The starting design is a 122-residue nanobody directed at the bacterial sulfurtransferase TusE. All structures and binding outcomes here come from computer modeling rather than measurement.

Target: MAQLKVGDFSLDLDEDGFIQQPEKWDKNVALALAETEGVNELSEKHWKLVNYLREYYQKFGVAPMIRKVCKDTNMKLNEIYELFPSGPAKGACKVAGLPKPTGCV

Starting nanobody: QVQLQESGGGLVQAGGSLRLSCAASGTIFDENYLGWYRQAPGKEREFVATIVTDRYTNYADSVKGRFTISRDNAKNTVYLQMNSLKPEDTAVYYCAVPRDLDSTSTRDVDYWGQGTQVTVSS

Residues are numbered sequentially along each chain, not by an antibody scheme. In CDR1, Asp30 lies against the target's Lys76 and forms a backbone hydrogen bond with its Leu77, while Glu31 makes a salt bridge to its Lys71. Asn32 and Tyr33 hydrogen-bond to the target's Arg67 and Tyr81, respectively. In CDR2, Val52, Thr53 and Tyr56 cover the target's Leu77, Asn78, Tyr81 and Pro85. From CDR3, Asp110 forms a salt bridge with the target's Arg67.

Each step alters the template, the best nanobody so far, and is compared with it.

## Step 1: R99I

R99I is predicted to weaken binding. Arg99, in CDR3, only grazes the target's Met65, yet with isoleucine the model cannot place the nanobody reliably. So light a contact does not explain the loss. The template stays.

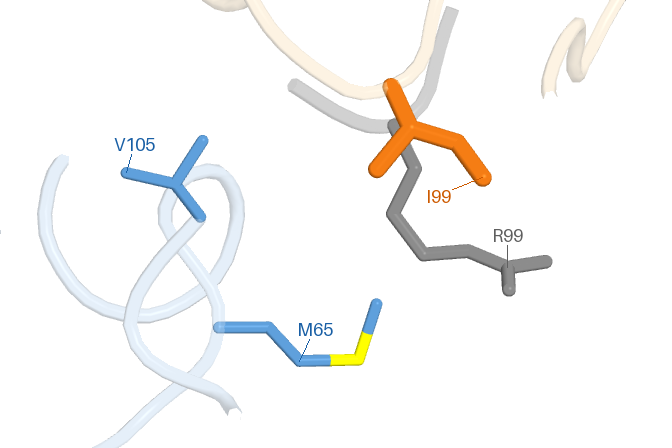
R99I near the target's Met65 and Val105, with the old side chain gray, the new one orange and target residues blue. In every panel, a dashed line is a polar contact in that particular model; the discussion ignores those that don't recur across predictions.

## Step 2: E31Y and T57I

With E31Y and T57I, predicted affinity increases. Tyr31 gives up glutamate's salt bridge but still lies against the target's Cys70 and Lys71 and also reaches its Lys76. Position 57, in CDR2, makes no lasting contact before or after.

The nanobody shifts: Tyr33, Val52 and Arg99 gain contact with the target's Ile66, Asn78 and Met65, respectively, while Tyr56 lets go of its Pro85. An aromatic ring plausibly suits the lysines' hydrocarbon stems, though neither substitution can be credited alone. Both enter the template.

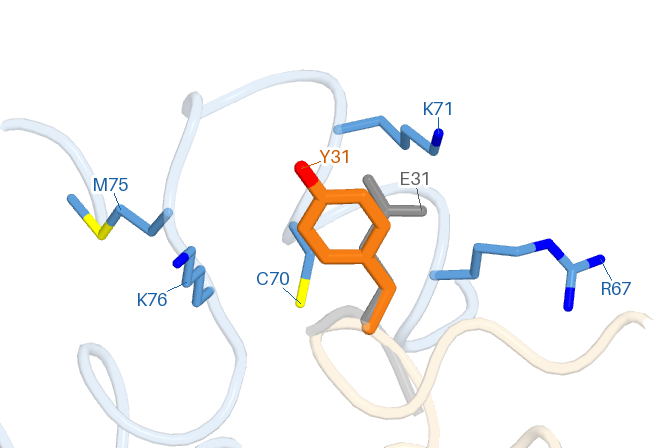
E31Y among the target's Cys70, Lys71 and Lys76.

## Step 3: R55L and Y56N

Together, R55L and Y56N are computed to be unfavorable. In the template's CDR2, Arg55 forms a salt bridge with the target's Glu82, and Tyr56 rests on its Tyr81 and Glu82. The variant has no dependable placement, perhaps from losing the charge, the ring or both. Neither is kept.

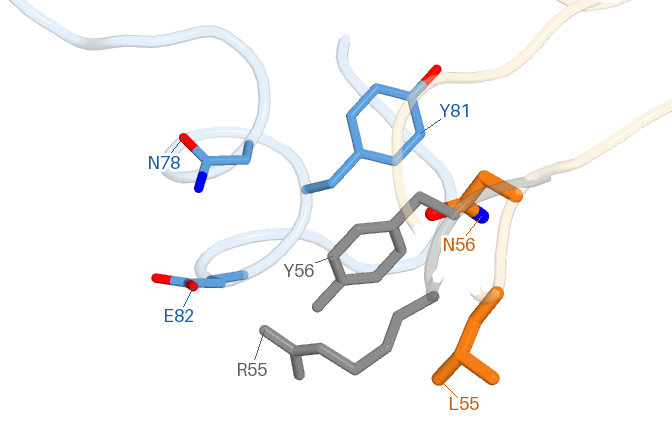
R55L and Y56N beside the target's Asn78, Tyr81 and Glu82.

## Step 4: D110L

D110L makes the nanobody much less likely to bind, by the model. Leucine cannot replace aspartate's salt bridge to the target's Arg67, and no convincing complex emerges. This suggests that the charge pair anchors CDR3. Asp110 stays.

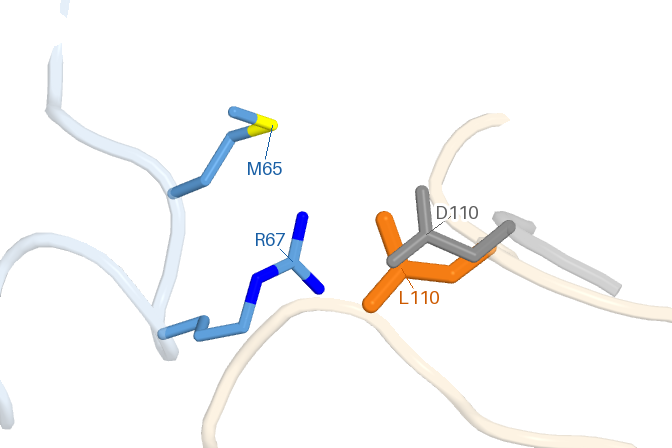
D110L, overlaid on the template's pose, near the target's Met65 and Arg67.

## Step 5: D102Y

Predicted affinity increases sharply with D102Y. Asp102, in CDR3, just brushes the target's Ala89 and Thr102, and tyrosine has no steady partner. The nanobody shifts, bringing Tyr31 against the target's Arg67, while Arg99 and Leu101 lose contacts around its Met65 and Ile66. The benefit may be indirect, through loop shape or removal of a charge. Tyr102 is carried forward.

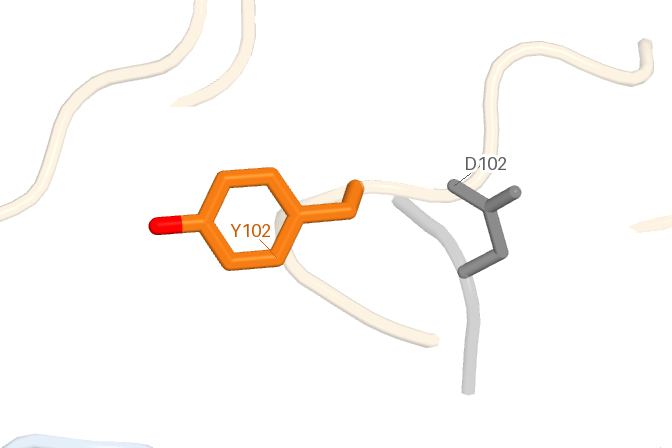
D102Y, with the old nanobody overlaid on the new pose and no target residue close enough to draw.

## Step 6: L34M

L34M is predicted to strengthen binding. Neither side chain at this CDR1 position engages the target, so contacts offer no explanation. Flexible, unbranched methionine may better support the loop from within. It joins the template.

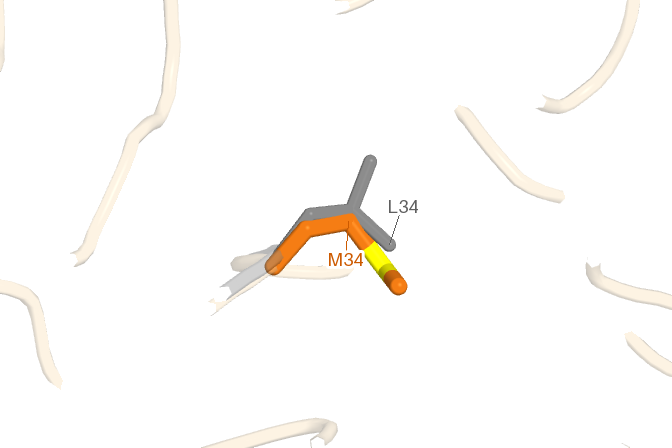
L34M, with no target residue close enough to draw.

## Step 7: D30G and Y56H

Combining D30G and Y56H is computed to be highly unfavorable. In the template, Asp30 now forms a salt bridge with the target's Lys76, and Tyr56 lies against its Tyr81 and Pro85. Glycine removes the charge and may loosen the backbone, while histidine offers a smaller, more polar ring. Either could explain why the model finds no reliable fit. Both are dropped.

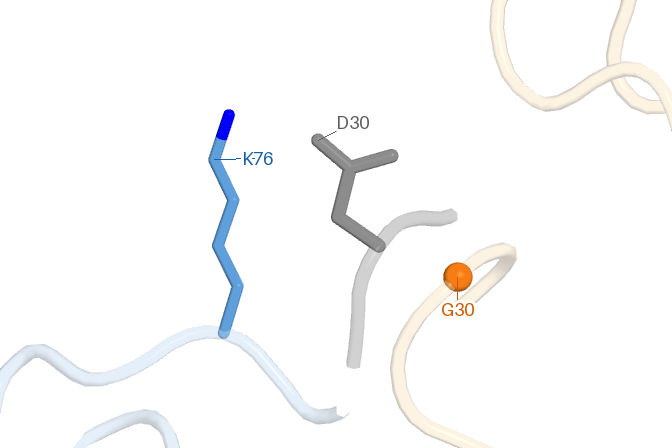
D30G beside the target's Lys76.

## Step 8: R99Y and L101I

R99Y with L101I is predicted to weaken binding greatly. Arg99 only skims the target's Gly103 and Val105, and Leu101 its Tyr81, yet the variant's placement becomes uncertain. These marginal contacts explain little; a change in CDR3 shape is one possibility. The template is retained.

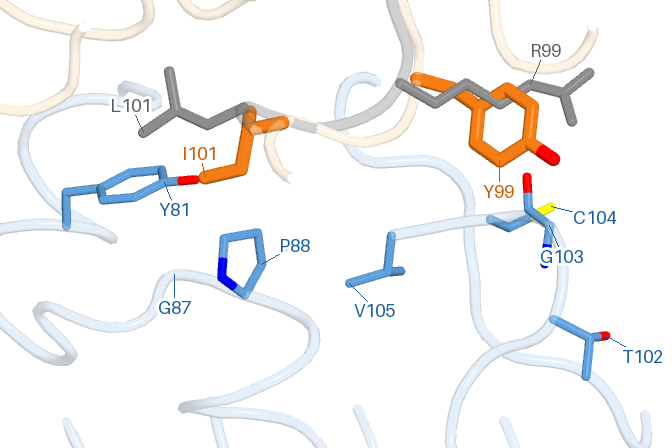
R99Y and L101I, overlaid on the template's pose, near the target's Tyr81, Gly103 and Val105.

## Step 9: N32H

With N32H, predicted affinity decreases steeply. Histidine still touches the target's Arg67 but loses asparagine's hydrogen bond to it. The compact amide seems to supply an acceptor where the ring cannot, so Asn32 remains.

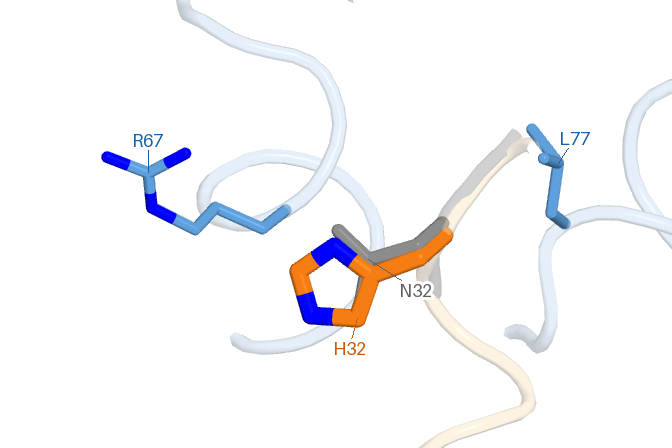
N32H near the target's Arg67 and Leu77.

## Step 10: V52Y and D110Y

The variant carrying V52Y and D110Y is far less likely to bind, by the model, and has no well-defined pose. Val52 sits against the target's Leu77 and Tyr81, where tyrosine may be too bulky. Losing Asp110's salt bridge to the target's Arg67 could be enough by itself, as step 4 suggests. Neither is adopted.

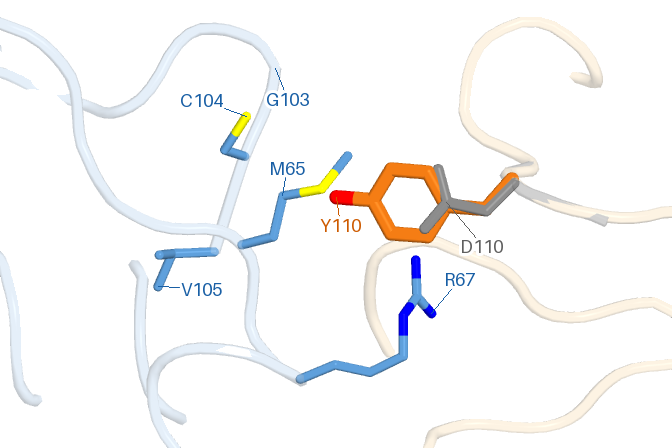
D110Y, overlaid on the template's pose, near the target's Met65, Arg67 and Val105.

## Step 11: D30E and Y31F

D30E and Y31F leave predicted affinity essentially unchanged. Glu30 preserves the salt bridge to the target's Lys76 and the backbone hydrogen bond to its Leu77. Phe31 touches the same target residues as tyrosine, suggesting that the hydroxyl is dispensable. Without a gain, the template stands.

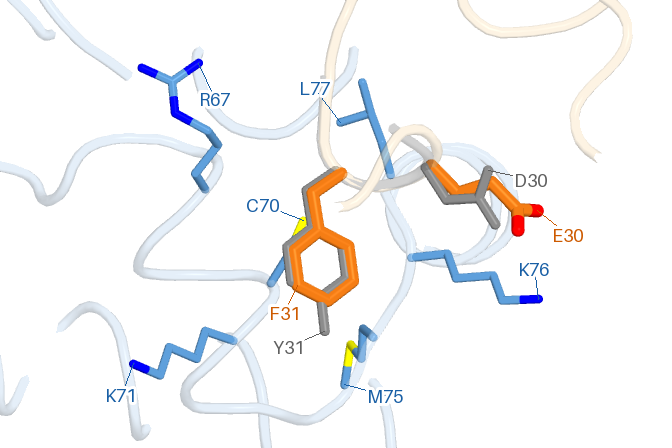
D30E and Y31F among the target's Arg67, Cys70, Lys71, Lys76 and Leu77.

## Step 12: Y33W

Y33W is computed to be strongly unfavorable. Tyr33 nestles against the target's Ile66, Leu77 and Tyr81, hydrogen-bonding to the last. Tryptophan lacks the hydroxyl and may not fit, and the model settles on no clear arrangement. Tyr33 stays.

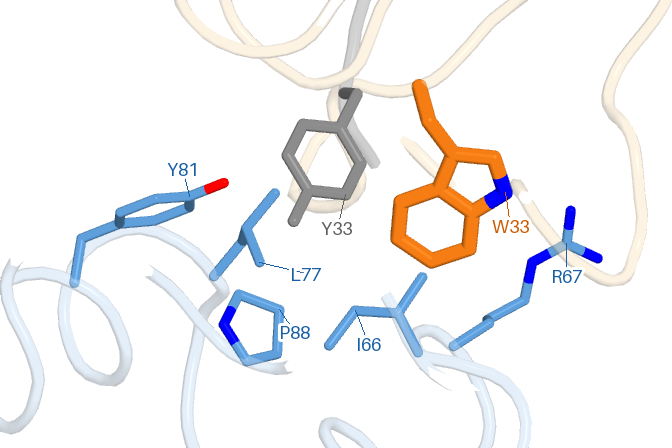
Y33W among the target's Ile66, Leu77 and Tyr81.

## Step 13: M34I

Predicted affinity decreases markedly with M34I. Position 34 still makes no steady contact, but Asp30 loses its salt bridge to the target's Lys76, and Tyr33 its contact with the target's Ile66. Branching next to the backbone may distort CDR1. Met34 is kept.

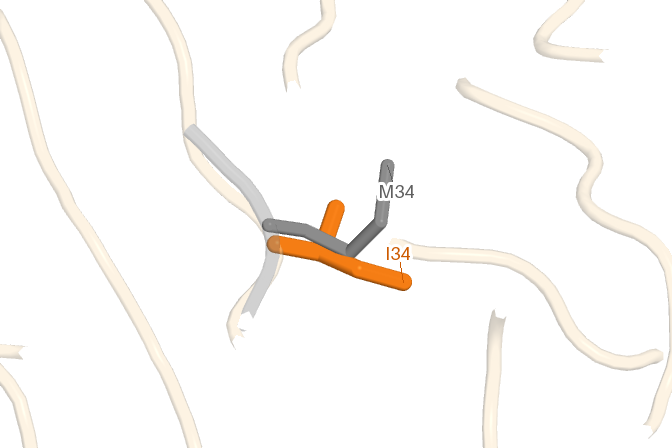
M34I, with no target residue near enough to show.

## Step 14: Y31D and R99P

Y31D and R99P together are predicted to weaken binding. Short, charged Asp31 keeps the target's Cys70 but loses its Arg67, Lys71 and Lys76. Pro99 just grazes the target's Val105 and no longer reaches its Gly103. The lost ring is a plausible cause, though proline may contribute. Both are discarded.

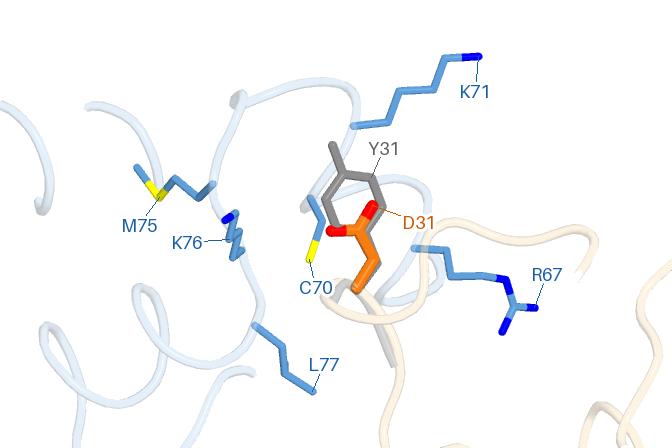
Y31D near the target's Arg67, Cys70, Lys71 and Lys76.

## Step 15: Y33G

By the model, Y33G leaves the nanobody much less likely to bind. Glycine removes both the ring that meets the target's Ile66 and Leu77 and the hydrogen bond to its Tyr81, and no stable placement is found. With step 12, this suggests a site closely matched to tyrosine, which is retained.

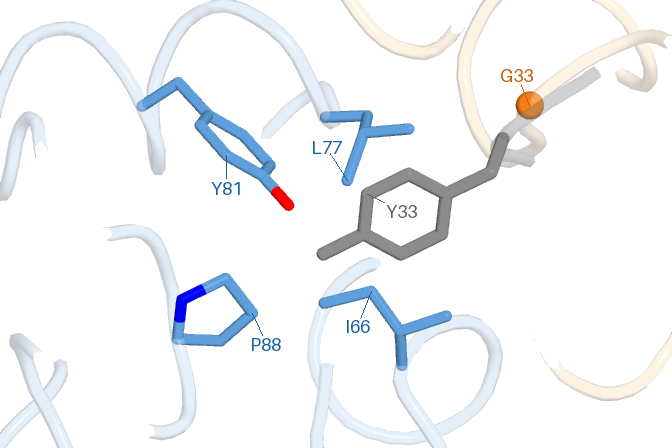
Y33G near the target's Ile66, Leu77 and Tyr81.

## Step 16: Y31W

Y31W is computed to be roughly neutral. Tryptophan keeps contact with the target's Arg67, Cys70 and Lys71, though not its Lys76. This site appears to accept rings of different sizes. The template keeps Tyr31.

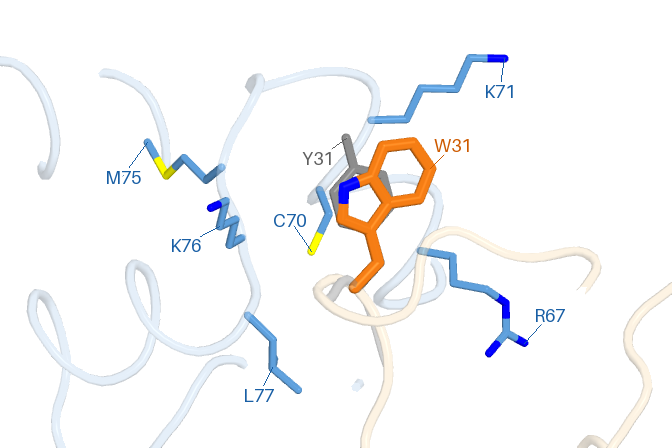
Y31W among the target's Arg67, Cys70, Lys71 and Lys76.

## The resulting design

The best design, reached at step 6, carries E31Y, L34M, T57I and D102Y. Its interface is modeled with confidence, and its predicted affinity is far above the starting design's.

Final nanobody: QVQLQESGGGLVQAGGSLRLSCAASGTIFDYNYMGWYRQAPGKEREFVATIVTDRYINYADSVKGRFTISRDNAKNTVYLQMNSLKPEDTAVYYCAVPRDLYSTSTRDVDYWGQGTQVTVSS

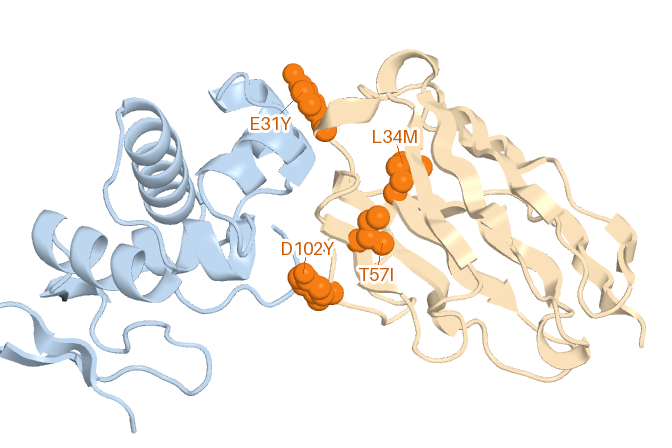
The final complex, with the target pale blue, the nanobody pale orange and side chains that differ from the start as orange spheres.

## What TusE wants from a binder

The predictions favor an interface led by CDR1: an acidic residue at 30 for the target's Lys76, an aromatic ring at 31 over its Cys70 and Lys71, and tyrosine at 33 against its Ile66, Leu77 and Tyr81. The target's Arg67 is best met by both a hydrogen bond from Asn32 and a salt bridge from Asp110.

In CDR2, they favor retaining Val52, Arg55 and Tyr56, although these were changed only in pairs. Met34 and Tyr102 improve predicted binding without steady target contact.

Changes to avoid, by the model, are removing the charge at 110, putting histidine at 32 or isoleucine at 34, and making position 33 larger or smaller. Arg99 is also best left alone despite its faint contacts, since every variant replacing it lowers predicted affinity.